# Designing a minibinder against an Agenet domain protein

The surface this binder covers is a patch of aromatic side chains bordered by acidic ones, spread over short helices, strands and loops. It belongs to an Agenet domain-containing protein from Linum tenue, and the binder is a 77-residue helical minibinder.

Target sequence: MSNPSSSWIAQFNPGDRVEISPRDPGFRGSWYAGTVVRREAKNTNRYVVEYDQLYEDESGEKLLQETLDWIQLRPPPPPPEKKVQFKFEDEVEAFYSDGWWEGAIITEHSGGKFAVFLRGFEEQIVFEEKDLRLPVQWVKGKWEPRFEQVQREKEVS

Starting binder sequence: MSLEEIFEEFREEAEESSREAVEKYIELMREAIESGDAESLREVARELEEEFIKYHRRKFYFMRRFVKRLRRFAESQ

Structure prediction before any mutation:
Amino acid sequence: MSNPSSSWIAQFNPGDRVEISPRDPGFRGSWYAGTVVRREAKNTNRYVVEYDQLYEDESGEKLLQETLDWIQLRPPPPPPEKKVQFKFEDEVEAFYSDGWWEGAIITEHSGGKFAVFLRGFEEQIVFEEKDLRLPVQWVKGKWEPRFEQVQREKEVS
Amino acid sequence: MSLEEIFEEFREEAEESSREAVEKYIELMREAIESGDAESLREVARELEEEFIKYHRRKFYFMRRFVKRLRRFAESQ
């Protein structure tokens, strides 16, 4: 029983923009932006990355760097090809506290705002549409929707 | 149960790297809860979450649990 897919491993270069899936408890379902600084060593699949907005400590003098496995990294997702219309119960990622966090839409508010239940915070928070995106996954170098979603432009009633 | 018991649990979970932040935010939360202003409590909670995400990442989950318990306490008042 051979698994050829186990041989595919993502490769990154110094200067590449990435999204990072942090390992710390409580960060499940989030993506934080950063930059690849370098590969840890020539024969590893681990990378030193620098976060855009997380820091080493309270001094705020240095952005956080850490060495991560390639599995925790992905390229930035591409922009959607079509305008997205969000609706009740859609799975989304919301930009909150300098990262993207998974959640589900609970209620549409007036003015193009949405109440989203963020699972990592166990809270319902209101977001503007511009701070929401469709969840996608990067599988063996290809982008695909993480959840099945059927969208049609809303008809005037 | 009591507000002070919730704060004491927060202190017990503090590590040296987060101790100053814990004491700072206990004071701010106390003031917000005593004011009876739900918006003030939400603002302080957001600031606390941002500080822990930015500077005390390893304790973020613990801090989130604490904030949740305080909100429940405030809603029961």

Every structure here is a model, and every outcome is a prediction drawn from those models rather than a measurement. Each step makes substitutions in the binder and is compared with the running best, initially the starting design.

## Tyr55Lys, Arg58Glu and Tyr61Gln

What happens when two tyrosines and an arginine are replaced? Predicted affinity decreases sharply, and the model cannot place the binder reliably. Binder Tyr55, on helix 3, had rested against target Tyr55, Asp57 and Glu58, and Tyr61, on helix 4, against target Pro25 and Gly26. Losing those rings may hurt, as may putting an acid near target Asp24.

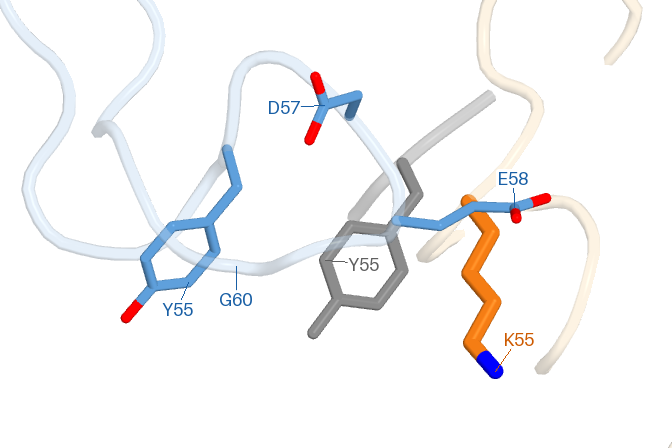
Tyr55Lys beside target Tyr55, Asp57 and Glu58, with the old side chain gray, the new one orange and target residues blue. Only one of the repeated predictions is pictured each time, with dashes for its possible hydrogen bonds; the text counts only contacts that most of the models share.

## Phe60His and Tyr61Leu

How do histidine and leucine fare on helix 4? Computed binding goes down steeply, leaving no dependable pose. Binder Phe60 had nestled against target Gly26, Phe27 and Phe121, a greasy site that probably suits polar histidine poorly, though Tyr61 loses its ring too.

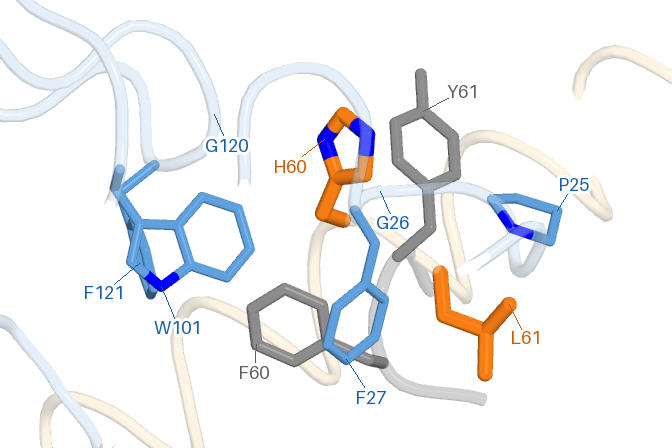
Phe60His and Tyr61Leu with target Pro25, Gly26, Phe27 and Phe121.

## Ala21Arg, Arg46Leu and Arg64Ser

What follows from adding one arginine and removing two? Predicted binding is much weaker, and placement becomes uncertain. Binder Arg46 had hydrogen-bonded to target Tyr96, and Arg64 to the backbone of target Phe121, while Ala21 only grazed target Glu58. The cost cannot be assigned to any one substitution.

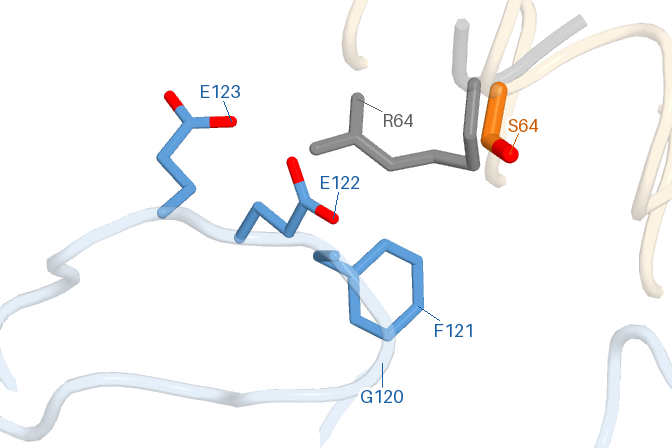
Arg64Ser near target Gly120, Phe121 and Glu122.

## Lys54Ile and Arg57Lys

What do isoleucine at 54 and lysine at 57 do? Predicted affinity is far lower, with no trustworthy pose. Binder Lys54 had formed a salt bridge with target Asp98, which isoleucine cannot. Arg57, in the loop after helix 3, had paired with target Asp24 and Glu66, and lysine keeps the charge but alters its geometry.

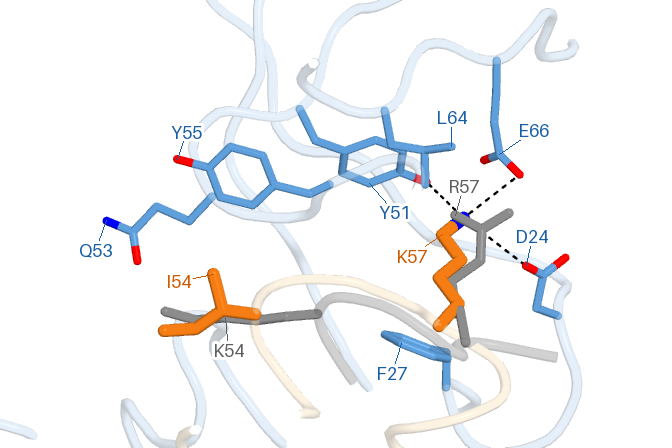
Lys54Ile and Arg57Lys with target Asp24, Tyr55 and Glu66.

## Arg58Trp and Lys68Phe

What if aromatics replace two basic residues? Computed binding goes down, and the pose is in doubt. Binder Arg58 had only brushed target Asp24, while Lys68 had paired with target Glu122. Bulky, uncharged rings may fit these acidic margins poorly.

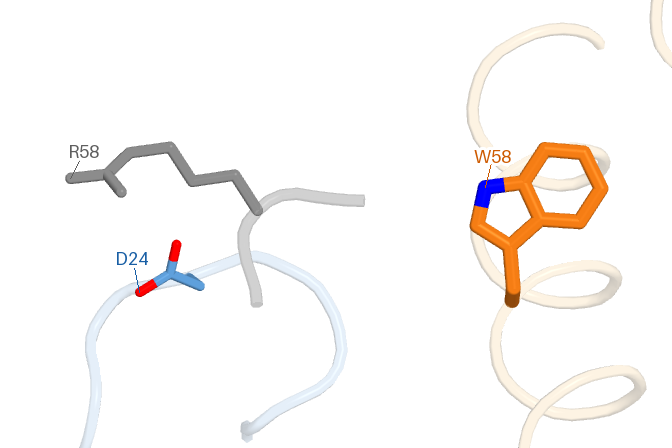
Arg58Trp beside target Asp24.

## Ile53Met

How does methionine compare with isoleucine on helix 3? Predicted affinity decreases, and no convincing complex emerges. Binder Ile53 had sat against target Phe27, Tyr32 and Phe121. Both side chains are hydrophobic, so this cluster seems to prefer a compact, branched shape to a flexible chain.

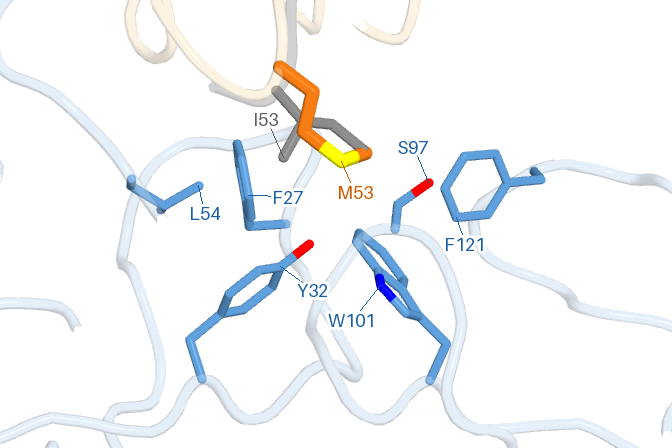
Ile53Met among target Phe27, Tyr32 and Phe121.

## Glu51His

What does histidine bring to this helix 3 position? Predicted binding is much stronger. Binder Glu51 had held its negative charge close to target Glu58, whereas histidine lies against that residue and hydrogen-bonds to it. Turning repulsion into attraction is the likely reason, although some contacts elsewhere also rearrange. This design becomes the running best.

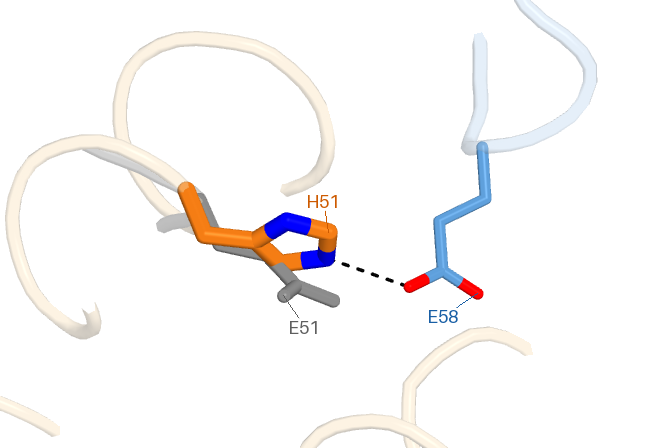
Glu51His beside target Glu58.

## Lys54Glu, Tyr55Met and Arg64Asp

What comes of two new acids and a methionine? Predicted affinity falls a long way, and the binder has no reliable placement. Binder Lys54 had paired with target Asp98, which glutamate would probably repel. Tyr55 also gives up its ring, and Arg64 had been hydrogen-bonded to the backbone of target Gly120.

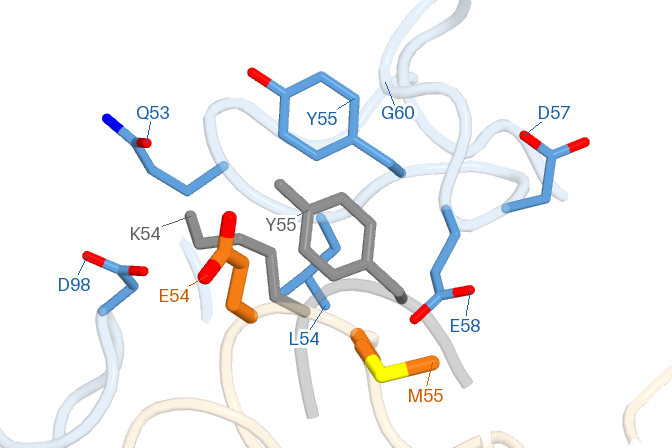
Lys54Glu and Tyr55Met with target Tyr55, Glu58 and Asp98.

## Glu50His, Arg58Lys and Arg64Leu

How does the design respond to this trio? Computed binding goes up. Binder Glu50 had scarcely reached target Ser97, but histidine hydrogen-bonds to it and leans on target Tyr96. Lys58 forms a salt bridge with target Asp24, while Leu64 trades a backbone hydrogen bond for glancing contact. The new polar contacts may explain the gain, though none is tested alone. All three substitutions carry forward.

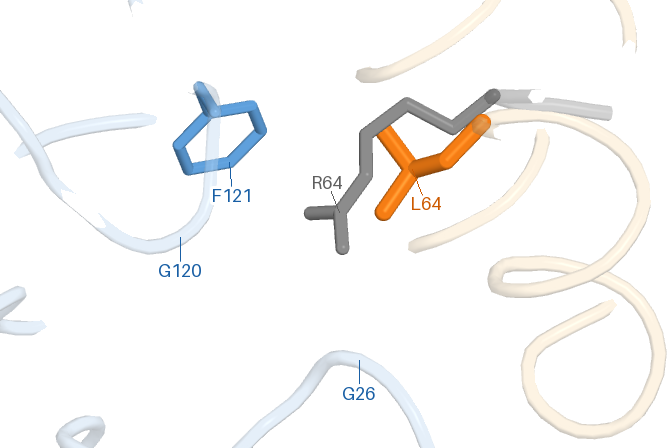
Arg64Leu near target Gly26, Gly120 and Phe121.

## Arg57Pro and Arg71Lys

What about proline in the loop and lysine on helix 4? Predicted affinity increases. Binder residue 57 surrenders its salt bridges to target Asp24 and Glu66, and proline settles against target Phe27, Leu54 and Leu64. Binder Tyr61 gains a backbone hydrogen bond to target Asp24. Residue 71 has no lasting contact before or after, so a snug, stiffened loop is a plausible but unproven cause. Both substitutions join the running best.

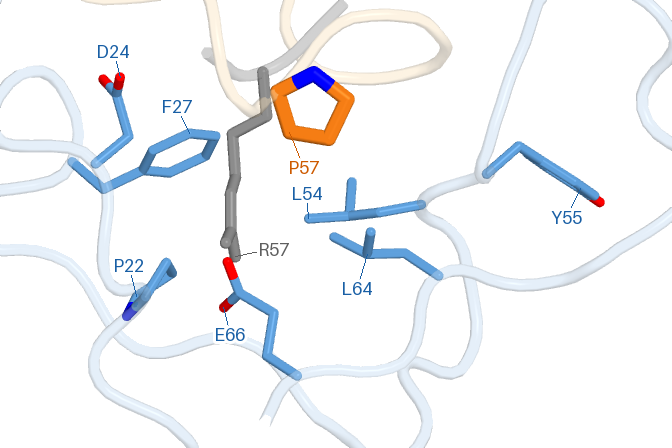
Arg57Pro with target Asp24, Phe27, Leu54 and Leu64.

## His56Phe and Lys68Ile

What is the effect of these two hydrophobic replacements? Predicted binding is far weaker, and the binder docks differently. Binder His56 had hydrogen-bonded to target Glu58, but phenylalanine cannot and makes no steady contact. Residue 68 leaves target Glu122 for target Gly26, Phe27, Trp101 and Phe121.

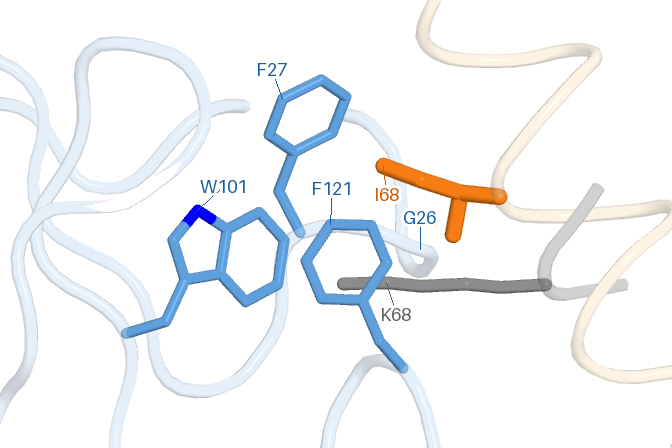
Lys68Ile with target Gly26, Phe27, Trp101 and Phe121.

## Lys68Ile

What does that isoleucine do alone? Predicted affinity is essentially unchanged, so the running best stays. The salt bridge to target Glu122 becomes simple packing, perhaps offset by new contacts such as binder Lys71 bonding to the backbone of target Phe121. This points to His56Phe as the likely liability in the previous step.

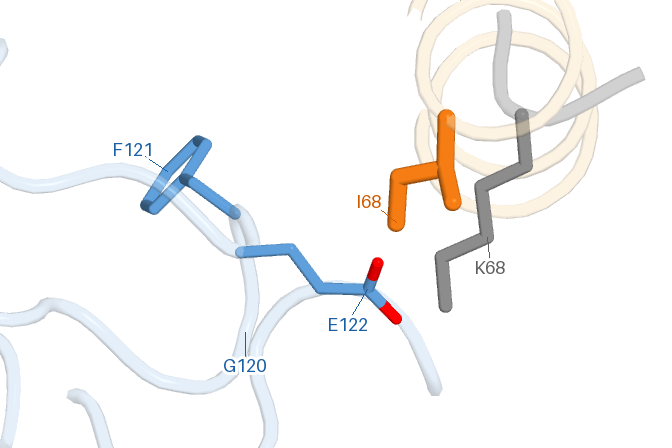
Lys68Ile near target Phe121 and Glu122.

## Tyr61Gly

What happens with no side chain at 61? Computed binding goes down sharply, and the pose shifts. Binder Tyr61 had covered target Pro25 and Gly26, whereas glycine merely grazes target Tyr55. Binder Pro57 also slips off target Leu54 and Leu64, suggesting that the ring helps seat the loop.

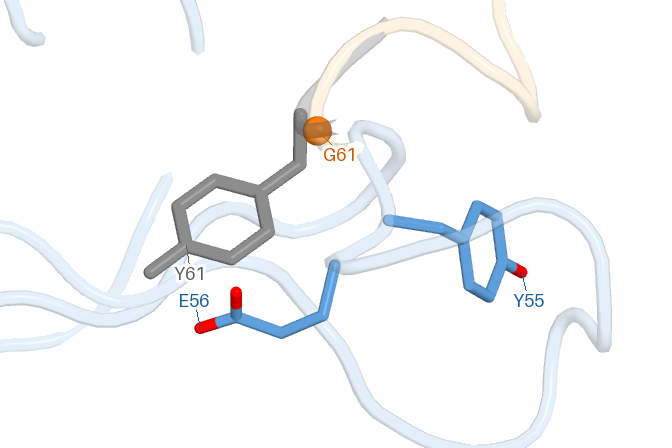
Tyr61Gly with target Tyr55 and Glu56.

## Tyr61Gly and Lys68Ile

How do these two behave together? Predicted affinity holds about level, and neither is kept. Binder Gly61 retains the backbone hydrogen bond to target Asp24, and Ile68 rests on target Glu122. Binder Lys71 and Arg72 gain salt bridges to target Glu123 and Glu122, respectively. These may compensate for the missing ring, though the contacts leave unclear why isoleucine allows this.

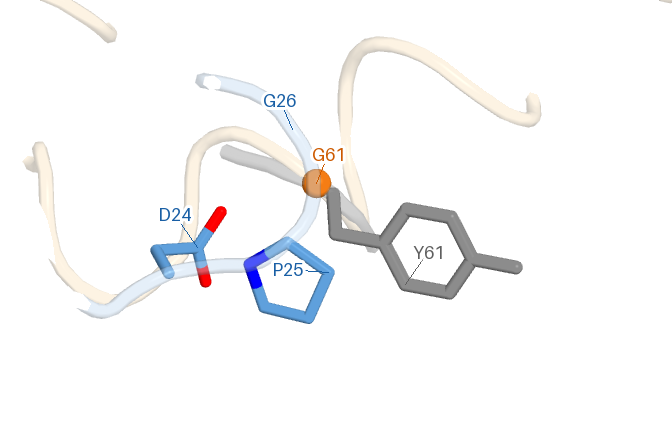
Tyr61Gly beside target Asp24, Pro25 and Gly26.

## Glu49Asn, Lys54Arg and Arg72Lys

What results from an amide and two exchanges of basic residues? Predicted affinity is much lower. Binder residue 49 moves from target Phe121 to Pro25 and Phe27, while residue 54 abandons target Tyr55 and Asp98 for Phe121 and Glu123. Residue 72 stays out of steady contact. The new partners suggest a displaced binder, with no single culprit established.

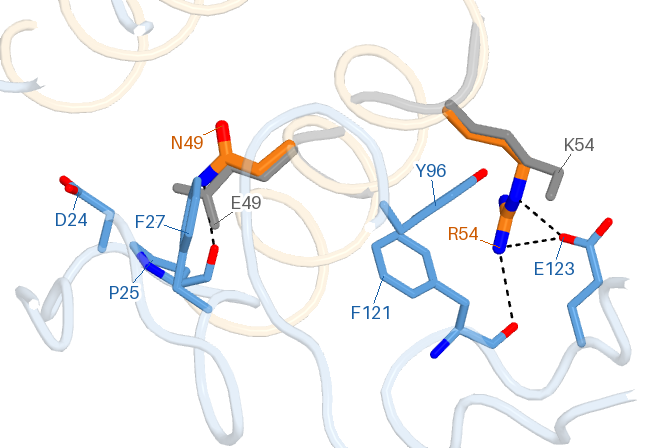
Glu49Asn and Lys54Arg with target Pro25, Phe27, Phe121 and Glu123.

## Leu64Thr

What does a smaller, polar residue do here? Computed binding stays about the same, and the running best stands. Binder Leu64 had touched target Gly26, while threonine has no steady partner, so that contact appears to matter little.

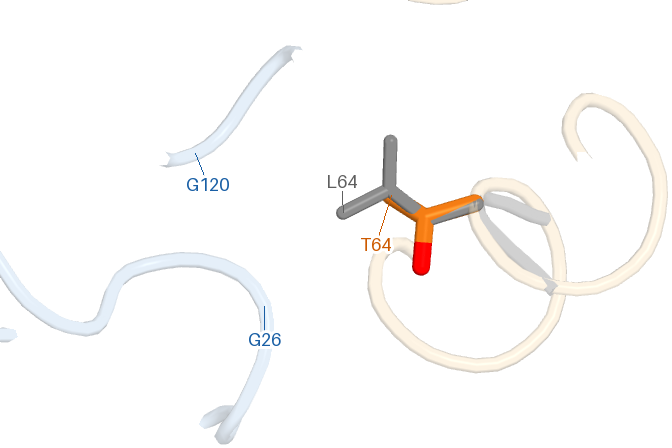
Leu64Thr near target Gly26 and Gly120.

## The resulting design and the target's preferences

The overall best carries Glu50His, Glu51His, Arg57Pro, Arg58Lys, Arg64Leu and Arg71Lys. Its predicted binding is far stronger than the starting design's, and its interface is modeled with confidence.

Final binder sequence: MSLEEIFEEFREEAEESSREAVEKYIELMREAIESGDAESLREVARELEHHFIKYHPKKFYFMLRFVKRLKRFAESQ

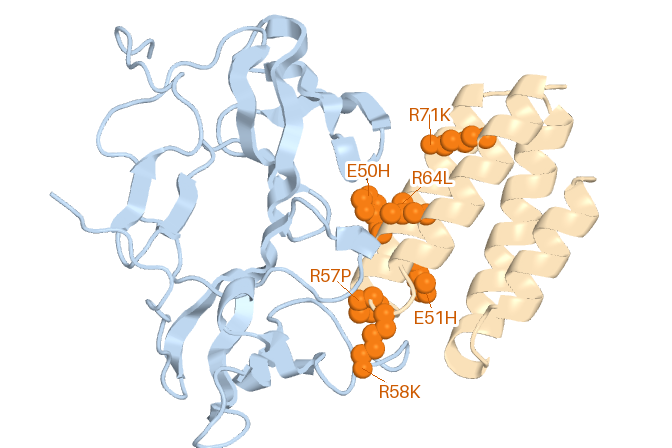
The final complex, with the target pale blue, the binder pale orange and side chains that differ from the start as orange spheres.

The predictions favor a closely fitted hydrophobic center: branched Ile53, aromatic Phe60 and compact Pro57 on the binder, gathered around target Phe27. Binder Tyr55 and Tyr61 extend the packing, although the ring at 61 is dispensable alongside Ile68.

Around that center, they favor hydrogen-bond donors and well-placed positive charge. Binder His51 and His56 meet target Glu58, and His50 meets target Ser97. Binder Lys54 pairs with target Asp98 while its backbone bonds to target Tyr55. Binder positions 64 and 68 are more forgiving, accepting threonine and isoleucine, respectively.

The models argue against acids facing target Glu58 or Asp98, methionine at binder position 53, and removing the Tyr61 ring on its own. Replacing binder Lys54, Tyr55, His56 or Phe60 also looks risky, though that evidence comes only from combined substitutions.